The target was Aspartyl-phosphate phosphatase Spo0E family protein from Paenibacillus nanensis.

Target sequence: MVAIHAVHRRMAELALKAKLAGGSYERLSLSERQELVHCLAVNLELVRKLDSLKSLAYLAYEQGDMEWHNEICEKLDELEAGLI

Starting binder sequence: HSPAEEEREELKKRTRKEIAQIVYDIILANDTIEASTELLKTTPDSNELRKNYAKANSEGIARLAKLLKQLKAALVALHQ

Folding the sequences together gives this model.
Amino acid sequence: MVAIHAVHRRMAELALKAKLAGGSYERLSLSERQELVHCLAVNLELVRKLDSLKSLAYLAYEQGDMEWHNEICEKLDELEAGLI
Amino acid sequence: HSPAEEEREELKKRTRKEIAQIVYDIILANDTIEASTELLKTTPDSNELRKNYAKANSEGIARLAKLLKQLKAALVALHQ
Repeated sequence: MVAIHAVHRRMAELALKAKLAGGSYERLSLSERQELVHCLAVNLELVRKLDSLKSLAYLAYEQGDMEWHNEICEKLDELEAGLI
Repeated sequence: HSPAEEEREELKKRTRKEIAQIVYDIILANDTIEASTELLKTTPDSNELRKNYAKANSEGIARLAKLLKQLKAALVALHQ
């Protein structure tokens, strides 16, 4: 699970608004629903980037390339911390 | 510090970036295959969306096969 990214905070805000409006995302405005779809797309990209970096780190490790492995692990740490 | 060493290091960095993109695309293809497979299990034949899931599934499988060949070639190039 990634650290709290800006899209996760916005998703939480929209989910709370929908819950207070009767539990239906249909109660969100069109603009808010489009924003939620965008947040979901960004989250999908974040999850895939995390998964790909983990796989790449494993591949670099199996190749014996510890310099590359460590670079990948640093980028993975930055992404998980929400810094990028 | 020699120009030849710098050129080799730049080629290695470009190949590493290529491998990173290939790995990302493999994850995407695999996720698409997994999602479409689950949708096919839970979507009755009468649902018109079933054709979309079947198409995504077969395209994902074909894409994955191509990406694995590309990864093999890139790994060979990295070790030259």

Every structure and every binding outcome described here was computed from predicted interfaces, and none has been measured in the laboratory.

### Variant 1: R16P

R16P, a substitution in the binder's first helix, ranked far worse than the reference, which at this point was the starting design. Arg16 had formed a salt bridge with the target's Asp65 and packed against its Trp68. With proline, the model gave no dependable placement on the target, so no new contacts could be read. Proline carries no charge to pair with Asp65 and tends to disrupt helices, and either could have contributed. The reference was kept.

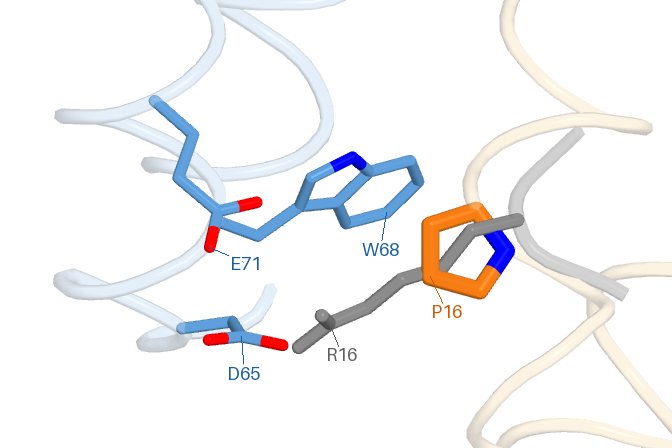
Close-up of R16P laid onto the earlier design's pose, with the old side chain in gray, the new one in orange, and the target's Asp65, Trp68 and Glu71 in blue. These views use one predicted model apiece and draw its polar contacts as dashes; only those that persist from model to model count as bonds in the text.

### Variant 2: H79N

H79N, in the binder's second helix, came out level with the reference in the prediction. His79 had both hydrogen-bonded to and packed on the target's Gln63. Asn79 kept the hydrogen bond but lost the packing, as might be expected of a smaller polar side chain. Elsewhere, the binder's Tyr24 gained a hydrogen bond to the target's Glu45. The reference did not change.

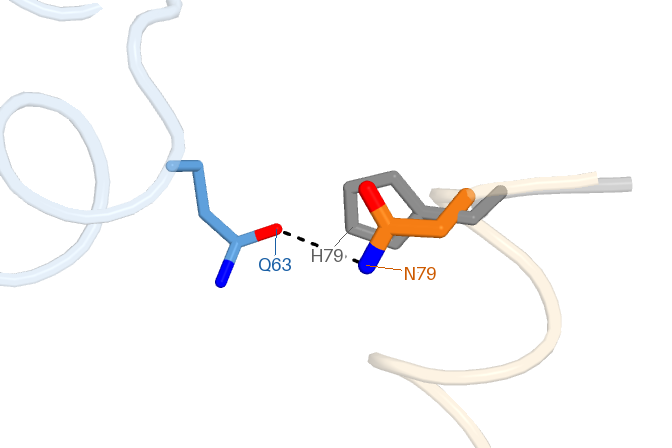
Close-up of H79N, showing the old and new side chains near the target's Gln63.

### Variant 3: Y24W

Y24W, on the first helix, was disfavored by the calculation. Tyr24 had packed against the target's Arg48, Lys49 and Ser52, and Trp24 packed against the same three residues. The listed contacts therefore do not explain the loss. Tryptophan's greater bulk may have suited the site less well, but that is only an inference. Tyr24 stayed in the reference.

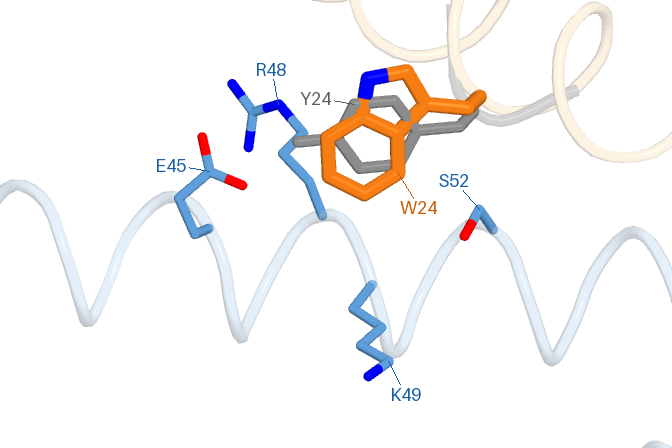
Close-up of Y24W, with the target's Glu45, Arg48, Lys49 and Ser52 drawn around the substituted position.

### Variant 4: R16L

R16L returned to the first helix's Arg16, and the modelled interaction became much weaker. The arginine's salt bridge with the target's Asp65 and its packing on Trp68 were again at stake, and again the model offered no reliable pose from which to read replacements. Leucine is compatible with a helix but has no positive charge, which suggests that the charge mattered here. The substitution was not carried forward.

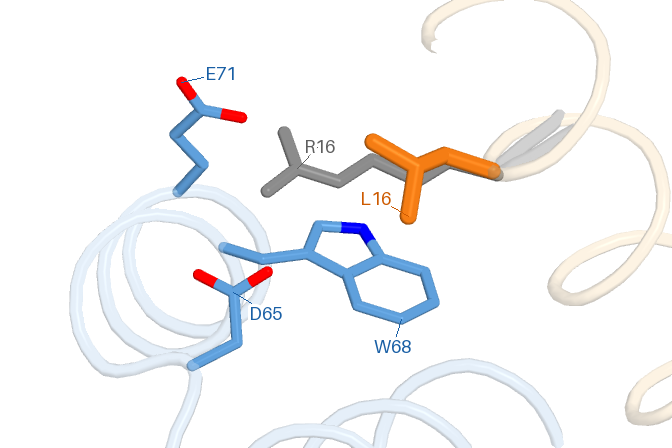
Close-up of R16L laid onto the earlier design's pose, with the target's Asp65, Trp68 and Glu71.

### Variant 5: H79Y

H79Y, on the second helix, ranked better than the reference and replaced it. His79 had packed on and hydrogen-bonded to the target's Gln63. Tyr79 packed on both Gln63 and Asp65, and its hydrogen bond now went to Asp65. The binder's Arg16 also gained a salt bridge with the target's Glu67. A larger aromatic side chain that could still hydrogen-bond plausibly suited this mixed polar surface.

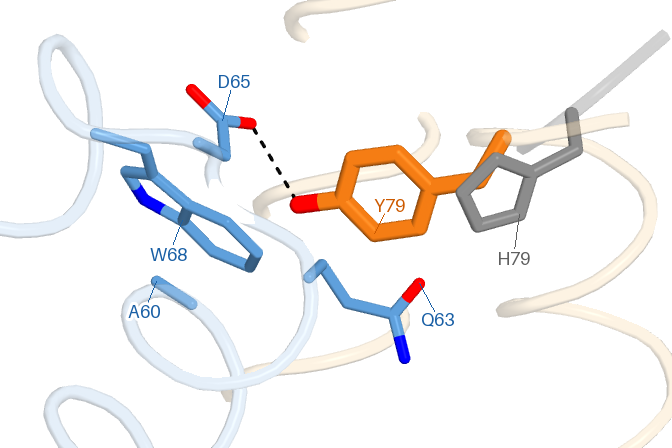
Close-up of H79Y, with the target's Ala60, Gln63, Asp65 and Trp68.

### Variant 6: L28W

L28W, on the first helix, was neither favored nor disfavored by the calculation. Leu28 had packed on the target's Arg48. Trp28 kept that contact and reached Leu44 as well, in keeping with its larger size. The added contact brought no predicted gain, and the contacts do not show why. The reference, now carrying Tyr79, was unchanged.

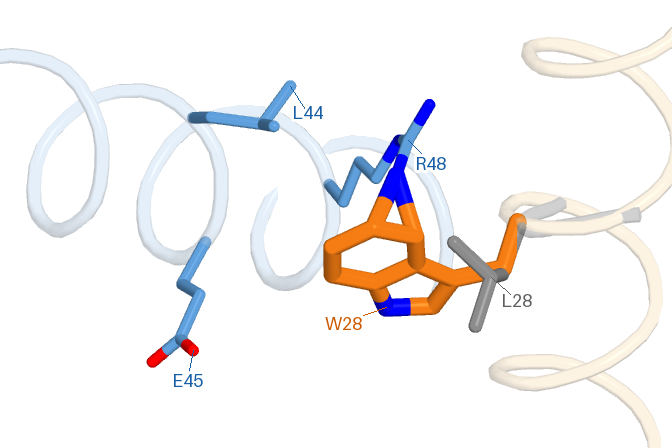
Close-up of L28W, with the target's Leu44, Glu45 and Arg48.

### Variant 7: I27Q

I27Q, also on the first helix, ranked about the same as the reference. Ile27 had packed on the target's Ser52, whereas Gln27 packed on Arg48 instead. One modest contact was exchanged for another, which fits the lack of a clear difference. Ile27 remained in the reference.

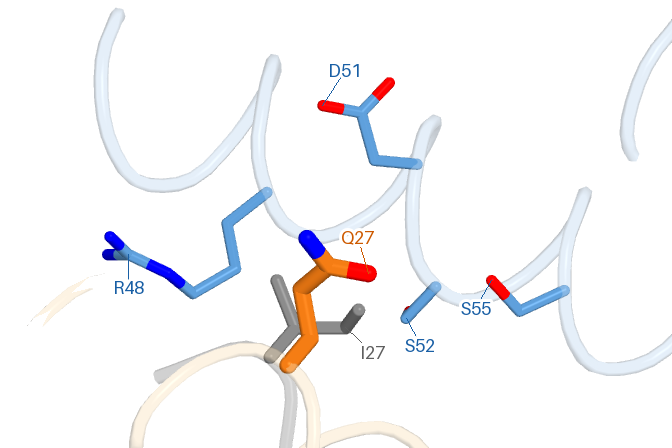
Close-up of I27Q, with the target's Arg48, Asp51, Ser52 and Ser55.

### Variant 8: Y79G

Y79G, on the second helix, fell far behind the reference in the prediction. Tyr79 had packed on the target's Gln63 and Asp65 and hydrogen-bonded to Asp65. Gly79 made no lasting contact with the target, and the binder's Arg16 lost its salt bridges with Glu67 and Glu71. Glycine has no side chain to replace the tyrosine's contacts, which probably accounts for at least part of the drop. Tyr79 was retained.

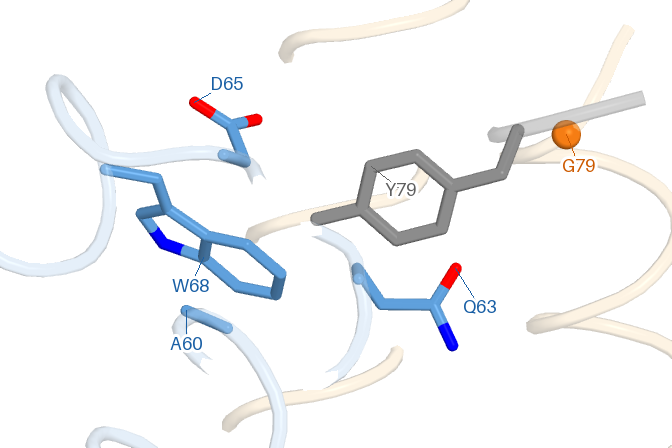
Close-up of Y79G, with the target's Ala60, Gln63, Asp65 and Trp68.

### Variant 9: I27T

I27T, on the first helix, was favored by the calculation and became the new reference. Ile27 had packed on the target's Ser52, while Thr27 made only light contact with Arg48, Asp51 and Ser52. The binder's Val23 gained packing on the target's Ser55. These changes explain little of the improvement. A small, partly polar side chain may have suited the polar surroundings, although polarity alone is not enough, since glutamine had brought no gain.

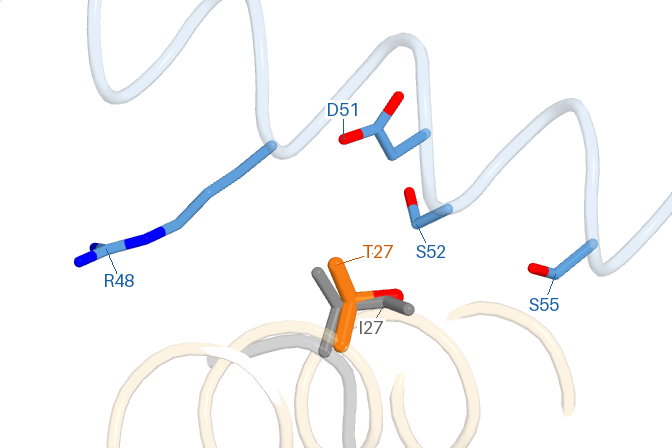
Close-up of I27T, with the target's Arg48, Asp51, Ser52 and Ser55.

### Variant 10: L78Y

L78Y, on the second helix, left the predicted ranking about where it was. Leu78 had packed on the target's Trp68, and Tyr78 did the same. Elsewhere, the binder's Arg16 lost its salt bridge with Asp65, and Tyr24 lost its hydrogen bond to Glu45. Why those losses carried no clear penalty cannot be told from the contacts. The reference kept Leu78.

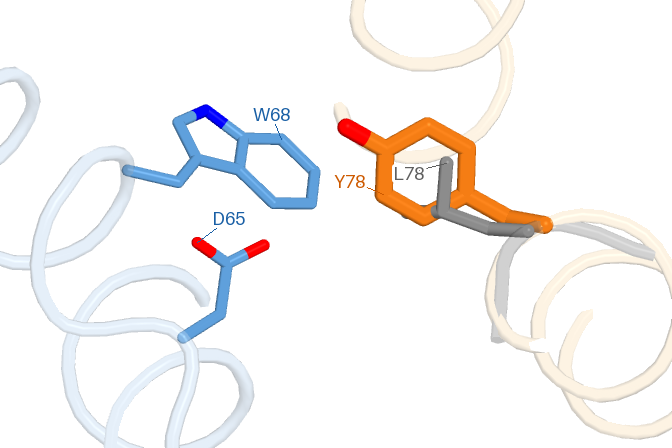
Close-up of L78Y, with the target's Asp65 and Trp68.

### Variant 11: R16I

R16I, on the first helix, ranked far worse than the reference. By this stage Arg16 formed salt bridges with three acidic target residues, Asp65, Glu67 and Glu71, and still packed on Trp68. The isoleucine variant had no pose trustworthy enough to show what replaced them. An uncharged side chain could not have restored the ionic pairing, a likely reason for the fall. Arg16 was kept.

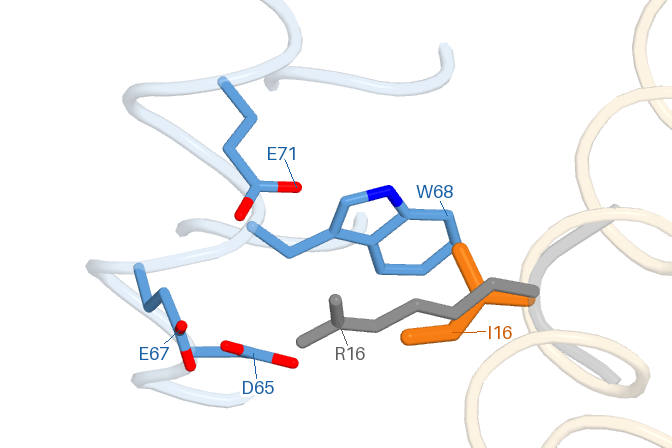
Close-up of R16I laid onto the earlier design's pose, with the target's Asp65, Glu67, Trp68 and Glu71.

### Variant 12: R16N

R16N, at the same position, was strongly disfavored by the calculation. The same salt bridges to the target's Asp65, Glu67 and Glu71, and the same packing on Trp68, had belonged to Arg16. Here too the model settled on no credible placement. Asparagine is polar but uncharged, so polarity without a positive charge appeared insufficient. The reference stood.

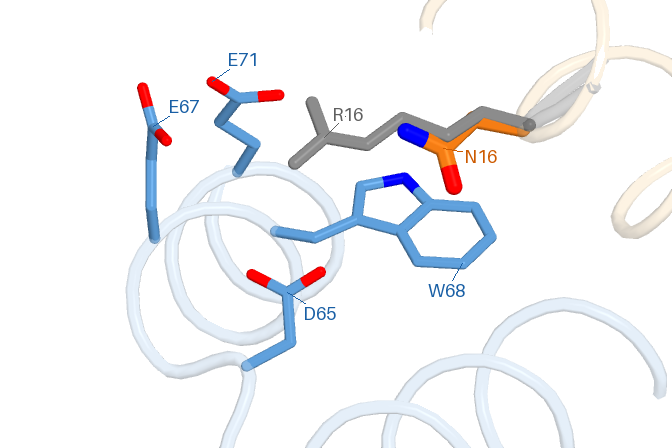
Close-up of R16N laid onto the earlier design's pose, with the target's Asp65, Glu67, Trp68 and Glu71.

### Variant 13: Y79W

Y79W, on the second helix, made the modelled interaction much weaker. Tyr79 had packed on the target's Gln63 and Asp65 and hydrogen-bonded to Asp65. Trp79 kept all of this and added packing on Leu59, Ala60 and Trp68. The binder's Thr27 gained packing on Arg48, while Val23 lost its contact with Ser55. More contacts thus accompanied a much poorer prediction. Tryptophan's size may have been a strain, but the contacts do not establish it. Tyr79 stayed.

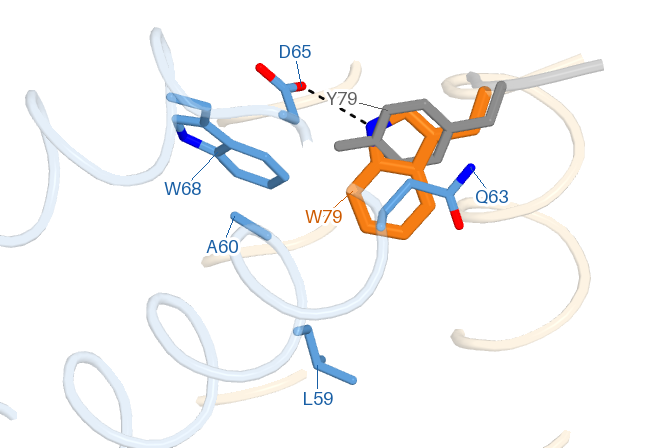
Close-up of Y79W, with the target's Leu59, Ala60, Gln63, Asp65 and Trp68.

### Variant 14: I19M

I19M, on the first helix, performed about as well as the reference in the prediction. Ile19 had packed on the target's Trp68. Met19 kept that contact and added Leu56 and Leu59, while the binder's Leu75 gained packing on Gln63. Both side chains are hydrophobic, which may be why the exchange was tolerated. The substitution was not adopted.

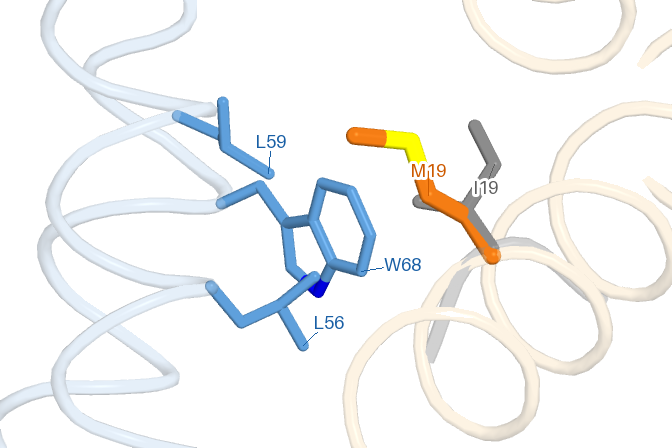
Close-up of I19M, with the target's Leu56, Leu59 and Trp68.

### Variant 15: V23L

V23L, on the first helix, came out behind the reference in the prediction. Val23 had packed on the target's Ser52, Ser55 and Leu56. Leu23 kept Ser55 and Leu56 but lost Ser52, while the binder's Thr27 gained packing on Arg48. The larger side chain may have fitted less well, though the contact changes were small. Val23 was retained.

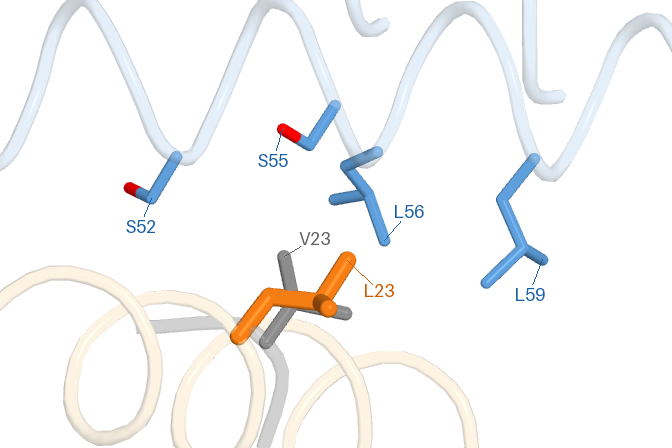
Close-up of V23L, with the target's Ser52, Ser55, Leu56 and Leu59.

### Variant 16: D31Y

D31Y, on the first helix, ranked better and became the new reference. Asp31 had made only slight contact with the target's Arg48. Tyr31 packed on Leu44, Arg48 and Asp51, and its side chain hydrogen-bonded to Asp51 and to the backbone of Val47. Elsewhere in the binder, Tyr24 gained a backbone hydrogen bond to Arg48, Asp25 a salt bridge with Arg48, and Thr27 packing on Arg48; Val23 lost its packing on Ser55. Replacing a small acidic side chain near Asp51 with a larger, neutral aromatic one plausibly helped.

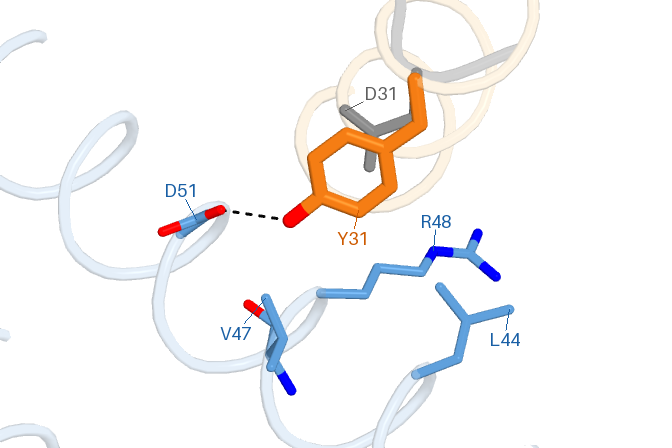
Close-up of D31Y, with the target's Leu44, Val47, Arg48 and Asp51.

### Variant 17: A20S

A20S, on the first helix, was ranked far below the reference. Ala20 had only grazed the target's Leu56, and Ser20 touched Leu56 and Trp68 just as lightly. The binder's Arg16 lost its salt bridge with Glu67, and Tyr31 lost its hydrogen bond to the backbone of Val47. A polar hydroxyl beside these hydrophobic residues may have been unwelcome, but the contacts do not fully explain so large a drop. Ala20 was kept.

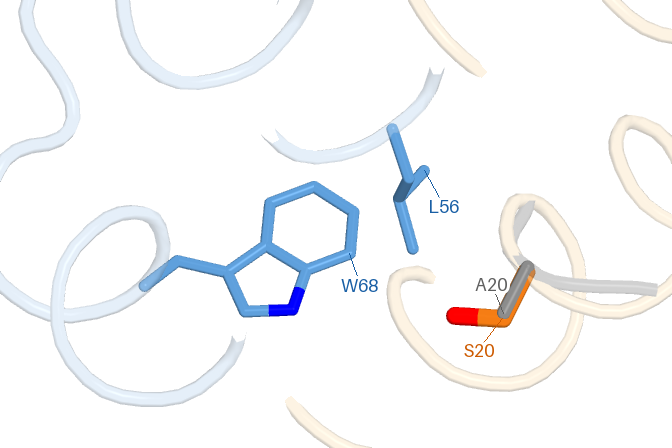
Close-up of A20S, with the target's Leu56 and Trp68.

### The final design and its lessons

The best design carried H79Y, I27T and D31Y, and ranked far better than the starting design in the prediction.

Final binder sequence: HSPAEEEREELKKRTRKEIAQIVYDITLANYTIEASTELLKTTPDSNELRKNYAKANSEGIARLAKLLKQLKAALVALYQ

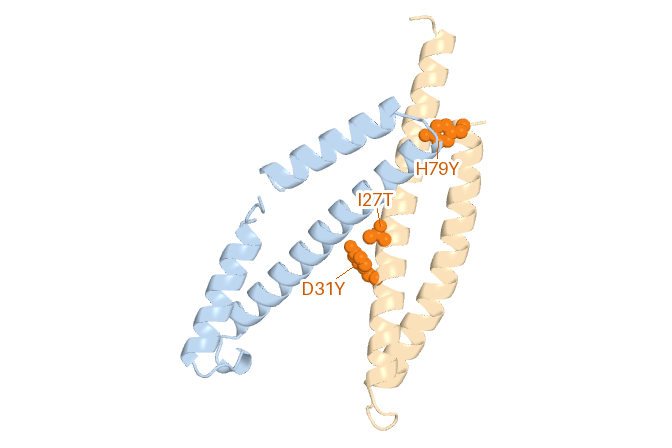
The whole final complex, with the target in pale blue, the binder in pale orange, and the side chains that differ from the start as orange spheres.

The predictions favored a binder whose first helix carried most of the interface and whose second helix added a few well-chosen contacts. The clearest requirement was arginine at position 16, facing the target's Asp65, Glu67, Glu71 and Trp68. Proline, leucine, isoleucine and asparagine all ranked far worse there, so an uncharged replacement was best avoided.

Position 79, near Gln63 and Asp65, favored tyrosine. Histidine ranked lower, asparagine was no better than histidine, and glycine and tryptophan fell far behind tyrosine. An aromatic ring with a hydroxyl seemed to suit this site, while extra bulk did not. At position 31, tyrosine was favored over aspartate, whose negative charge lay near the target's Asp51.

Close to Arg48 and Ser52, tyrosine was preferred to tryptophan at position 24, and threonine to isoleucine at position 27, where glutamine offered no gain over isoleucine. Valine was preferred to leucine at position 23, and alanine strongly to serine at position 20, though the contacts explained these preferences only in part.

Positions 19, 28 and 78 called for hydrophobic contact but were more forgiving: methionine, tryptophan and tyrosine, respectively, ranked about the same as the originals. Overall, the predictions favored matching charge and size to each site over simply adding contacts, since larger side chains often touched more of the target without improving the predicted result.